The target is a DUF4468 domain-containing protein from Pedobacter, or possibly one domain of it: MTKLKLLLIVLSLCIANNLKAQSEYIVTLQNDTIKGEIKNYLEDRVKFIPEGSTERVRYKATEIKAFHVKQKKDEIDLEALKLPGKRKPLFVNRVLSGKIILYELIETFVRYNGAVSHGVTWYVKKLDQDIVEVKTSELSFNRKEREDAFFVLLKDNPKVAEQYQNGGKFSFDFIKSIINAYNQS

The starting design is a 69-residue minibinder: GFEEAIAEVRAQYKDNPYYKMEASPYKENGEEYLDIDIYFRAPDSDEWVFGVDYIVKLVDGKPVITLED

The site lies across several target strands and nearby loops. One part is positively charged, with Arg45, Lys47, Arg56 and Arg58. Another is uncharged, with Asn40, Tyr41, Leu42, Val110, Gly114 and Val116. The binder faces both mainly with its own three strands.

All structures and binding effects described here come from computation, not measurement. Each step makes substitutions in the parent, the best binder up to that point.

## Step 1

Is the interaction with the target likely to be reinforced by D35R/F40P/F50V?

No, it is likely undermined, and the parent stays. The variant cannot be placed reliably. In the parent, Asp35 forms salt bridges with target Lys47, Arg56 and Arg58, Phe40 covers target Val110, Gly114 and Val116, and Phe50 lies against target Asn40, Tyr41 and Leu42. Charge reversal, a strand-disrupting proline and the loss of both rings could each contribute.

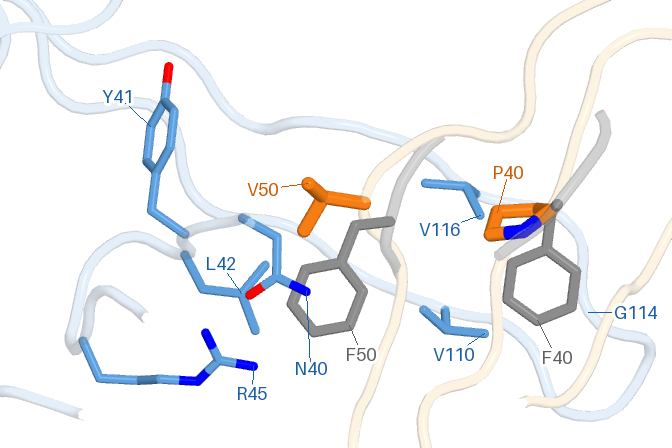
F50V and F40P, overlaid on the parent's pose near target Tyr41, Leu42, Val110 and Val116, with old side chains gray, new ones orange and target residues blue. These views use one predicted model apiece and draw its polar contacts as dashes; a bond that most other predictions lack is treated as absent in the text.

## Step 2

Suppose E22L/F40L/F50L were introduced. What would happen to binding?

It would probably weaken, so these are dropped. Again no dependable pose emerges. Leucine cannot keep Glu22's salt bridge to target Lys39, and it may be a poor substitute for the broad, flat phenylalanine rings.

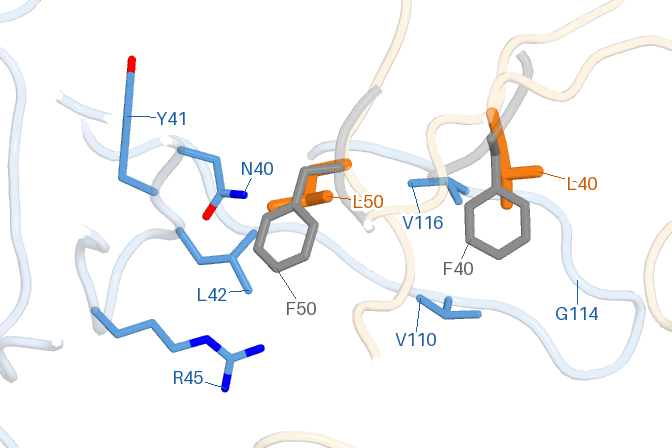
F50L and F40L near target Tyr41, Leu42, Val110 and Val116.

## Step 3

With V49T, is predicted binding tightened or loosened?

Seemingly neither, and the parent stands. On the third strand, Val49 only grazes target His118, while the similarly shaped threonine brushes both Val116 and His118. Such light contact probably makes the added hydroxyl unimportant.

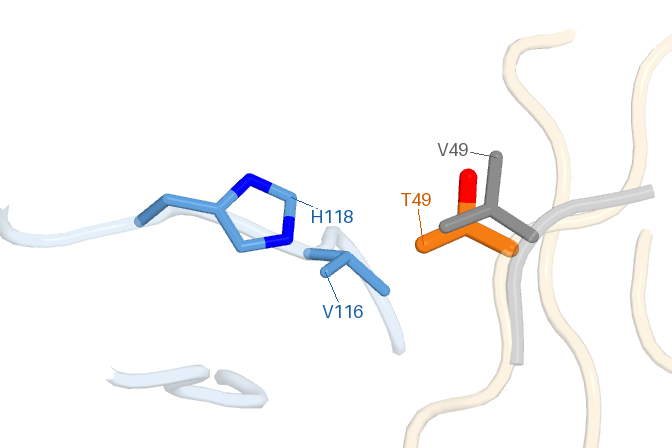
V49T beside target Val116 and His118.

## Step 4

What is the expected binding outcome of Y26V/V52L?

Probably improved binding, making this the new parent. On the first strand, Tyr26 hardly reaches target Arg58, whereas valine, a good strand former, rests against target Arg56. Leu52 keeps Val52's contact with target Val110, and binder Glu22 loses its salt bridge. Better nonpolar fit may explain the gain, but neither substitution is tested alone.

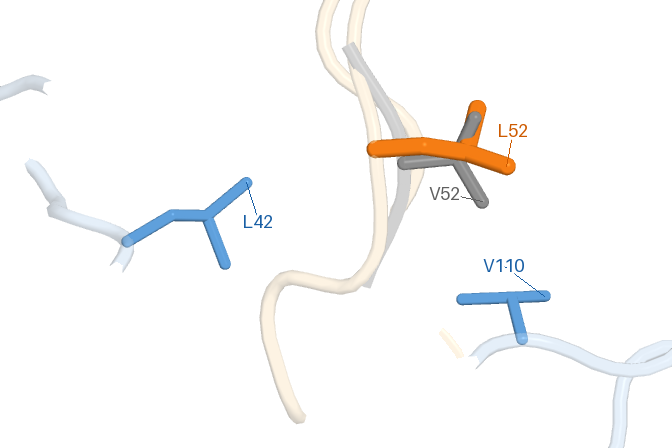
V52L beside target Leu42 and Val110.

## Step 5

Is the interaction likely to be strengthened by D35L/Y39F/F50M?

No, it is likely much weakened, with no trustworthy pose, and the parent remains. Leucine lacks the charge that pairs Asp35 with target Lys47 and Arg56. Phenylalanine lacks Tyr39's hydroxyl, the likely source of its hydrogen bond to target Asn40, and flexible methionine replaces Phe50's ring. Their separate costs are unknown.

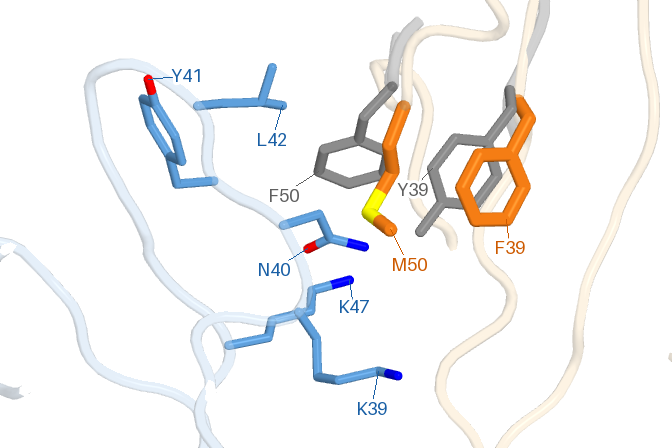
F50M and Y39F, overlaid on the parent's pose near target Asn40, Tyr41 and Leu42.

## Step 6

Suppose the binder carried S24A. How would binding respond?

It would likely improve greatly, and S24A is carried forward. Ser24, on the first strand, hydrogen-bonds to target Arg56, which alanine scarcely touches, and binder Asp35 also loses its bridge to that arginine. However, binder Lys27 gains backbone hydrogen bonds with target Arg56 and Arg58, and binder Val26 now meets Arg58. Removing the hydroxyl may let the two proteins' strands pair up.

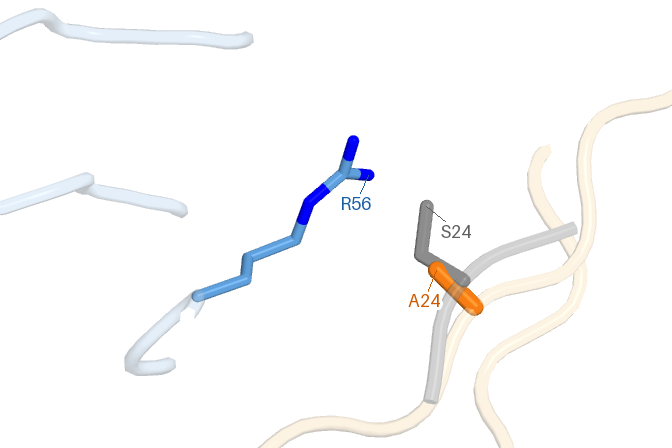
S24A beside target Arg56.

## Step 7

With N29D/L67P, does the modelled interaction tighten or loosen?

It loosens, by the look of it, so the pair is discarded. Asn29, in a loop, hydrogen-bonds to target Glu63, but aspartate has no side-chain donor and loses contact. Neither residue at loop position 67 stays in touch with the target. Binder Lys27 also loses its backbone bond to target Arg58.

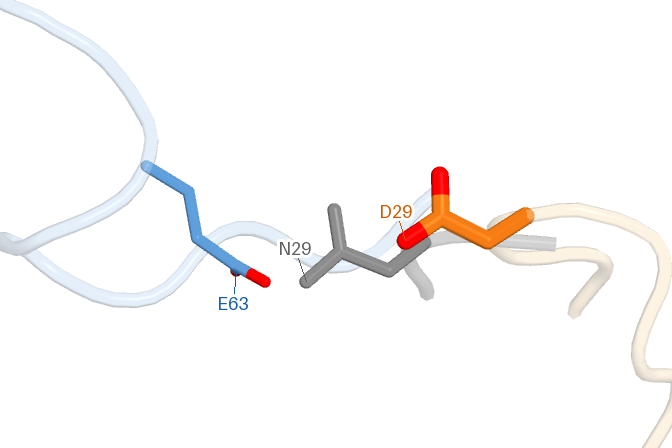
N29D near target Glu63.

## Step 8

What is the expected outcome of L67P alone?

Probably diminished binding, leaving the parent in place. Position 67 again has no lasting contact, yet binder Glu28 and Asn29 lose their interactions with target Lys60 and Glu63. The effect appears indirect, and its cause is unclear.

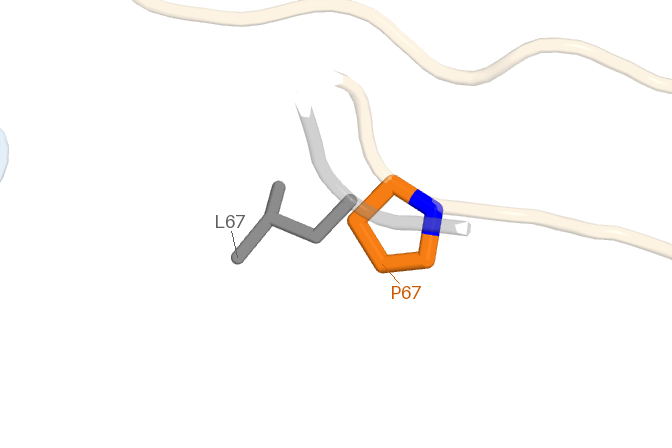
L67P, with no target residue close enough to show.

## Step 9

Is binding likely to be reinforced by N29D/V49T?

No, it is likely undermined, and neither is kept. Thr49 rests on target Val116 just as Val49 does in this parent. Asp29 exchanges the hydrogen bond to target Glu63 for a close approach of like charges, making it the more plausible cause.

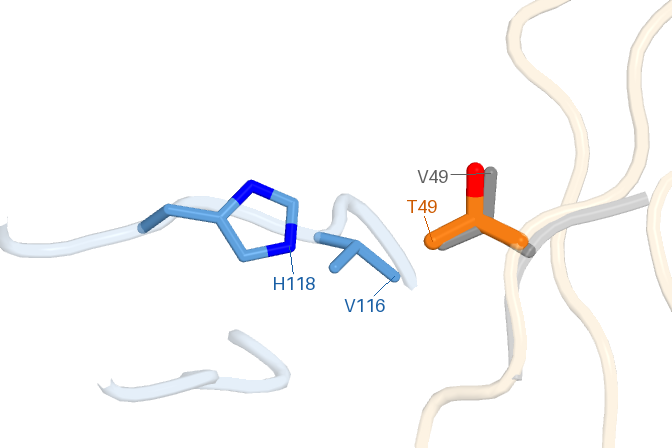
V49T beside target Val116 and His118.

## Step 10

Suppose N29D/Y33K/V49T were introduced. What would happen to binding?

Probably little change at all, so the parent holds. Asp29 still sits near target Glu63 but gains a salt bridge to target Lys60, which binder Glu28 loses. On the second strand, Lys33 gives up Tyr33's contact with target Arg58, while Thr49 stays against target Val116. Gains and losses may cancel.

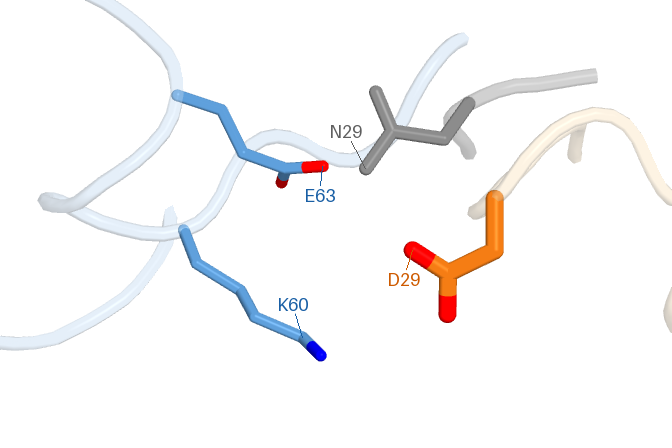
N29D near target Lys60 and Glu63.

## Step 11

With K27E/F40P/E68L, is predicted binding tightened or loosened?

Loosened sharply, it seems, and the variant is set aside. Lys27's salt bridge to target Glu55 becomes a like-charge encounter, and its backbone bonds vanish. Pro40 retains only target Val116 from Phe40's patch. Leu68 keeps a backbone bond to target Arg45 but forfeits Glu68's salt bridge to target Arg58. Any of these could contribute.

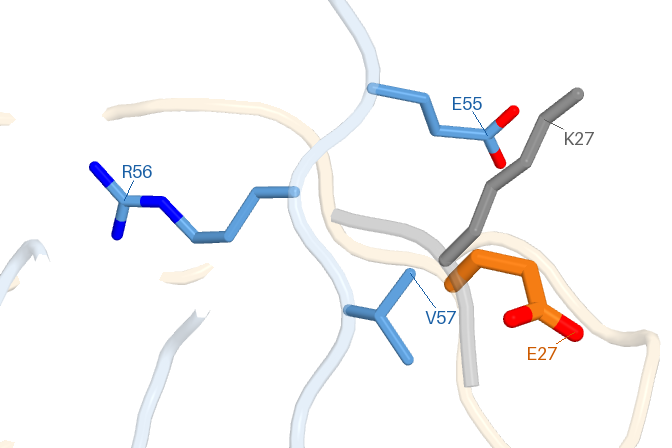
K27E near target Glu55, Arg56 and Val57, with the parent overlaid on the new pose.

## Step 12

What binding outcome is expected from N29D by itself?

Probably weaker binding, so Asn29 stays. The hydrogen bond to target Glu63 disappears, as do binder Lys27's salt bridge and backbone bonds. Losing this loop contact may unsettle the neighbouring strand.

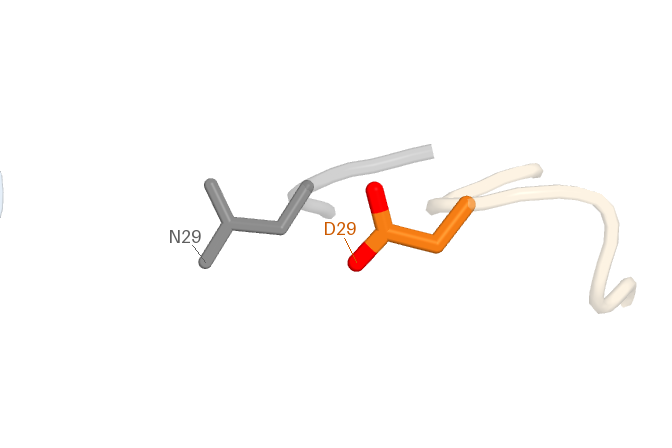
N29D, with the parent overlaid on the new pose and no target residue in range.

## Step 13

Is the interaction likely to be reinforced by D69S?

No, it is likely undermined, and the parent is retained. The binder's last residue, Asp69, makes a backbone hydrogen bond to target Lys88, whereas serine merely skims target Arg45. The negative side chain may help hold the tail near this positive surface.

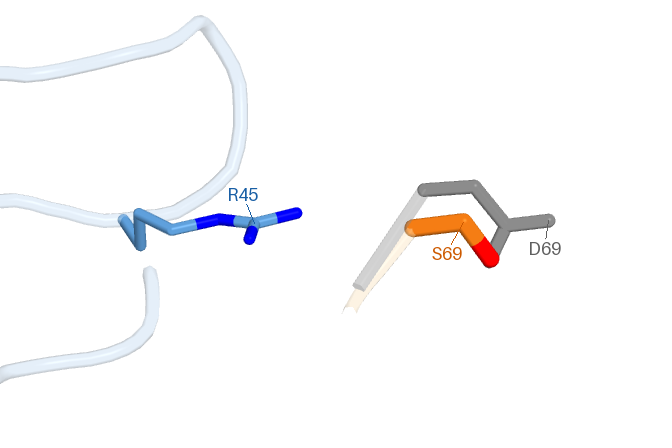
D69S near target Arg45.

## Step 14

Suppose M21L/N29D were made. What would happen to binding?

It would probably change little, and the parent continues. Position 21, on the first strand, has no consistent target contact before or after. Asp29 loses target Glu63, and binder Lys27 loses its backbone bonds. Binder Ala24 gains contact with target Arg56, but the contacts do not clearly explain why this fares better than N29D alone.

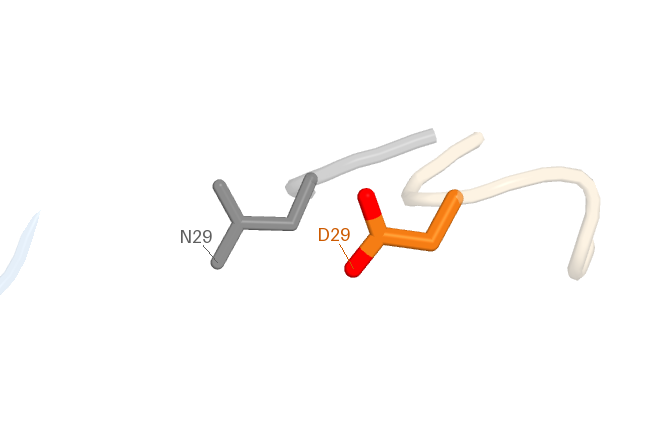
N29D, with the parent overlaid on the new pose and no target residue near enough to draw.

## Step 15

With A11D/N29D, is modelled binding tightened or loosened?

Loosened, apparently, so both are dropped. Position 11, in the helix, does not engage the target as either residue. The bond from position 29 to target Glu63 is lost, along with binder Lys27's bridge to target Glu55. N29D alone could account for this result.

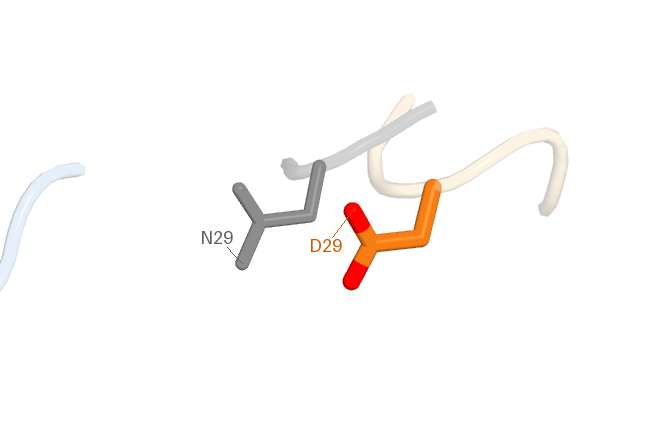
N29D, with the parent overlaid on the new pose and no nearby target residue.

## Step 16

What is the expected binding outcome of Y33K/V49T/L67P?

Probably improved binding, and all three enter the new parent. Lys33 abandons Tyr33's contact with target Arg58, Thr49 keeps target Val116, and Pro67 remains without a steady partner. Elsewhere, binder Val26 gains contact with target Val57 and binder Asp35 regains its bridge to target Arg56. Similar gains appear in step 10 without benefit, and L67P alone is unfavorable, so the improvement has no clear explanation.

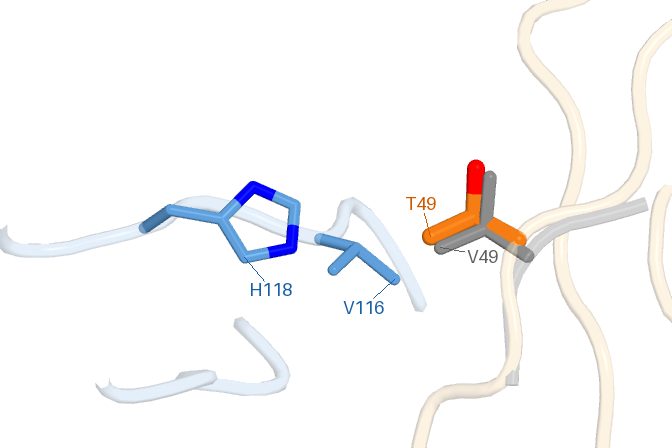
V49T next to target Val116 and His118.

## Step 17

Is the interaction likely to be strengthened by Y39D/E68D?

No, it is likely weakened severely, and the parent stays. Asp39 loses Tyr39's hydrogen bond to target Asn40. The shorter Asp68 keeps Glu68's salt bridges to target Arg45 and Arg58, although binder Asp69 loses its backbone bond to target Lys88. Y39D is the likelier cause, but it is not isolated.

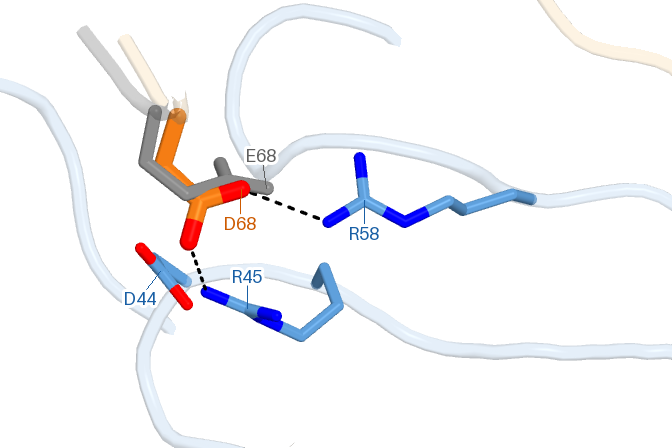
E68D near target Asp44, Arg45 and Arg58.

## What the target asks of a binder

The best design comes from step 16 and carries S24A/Y26V/Y33K/V49T/V52L/L67P. It is predicted to bind far better than the starting design, with a confidently modelled interface.

Its sequence is: GFEEAIAEVRAQYKDNPYYKMEAAPVKENGEEKLDIDIYFRAPDSDEWTFGLDYIVKLVDGKPVITPED

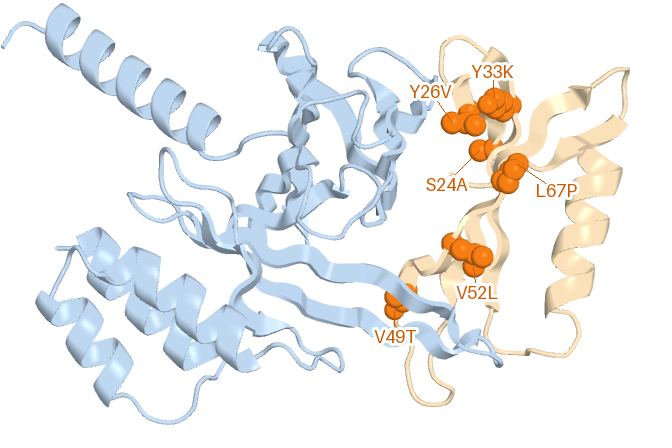
The final complex, with the target pale blue, the binder pale orange and side chains that differ from the start as orange spheres.

The predictions favor a binder strand paired with the target's Arg56–Arg58 segment. Alanine at 24 gives the clearest single gain, Val26 lies along that segment, and Lys27 supplies backbone bonds and a charge complementary to target Glu55.

They also favor acidic side chains at binder positions 35, 37, 53 and 68, facing target Arg45, Lys47, Arg56 and Arg58, and at 69, near target Lys60. The uncharged surface appears to suit aromatic rings: binder Tyr39 at target Asn40, Phe40 over Val110 and Val116, and Phe50 against Tyr41 and Leu42. Every variant replacing one of these rings fares worse, though always with other substitutions present. Position 49 accepts valine or threonine.

The predictions argue against stripping those rings, removing the complementary charges, or placing aspartate at 29, near target Glu63. They also suggest judging a substitution in context, since proline at 67 is unfavorable alone yet belongs to the best design.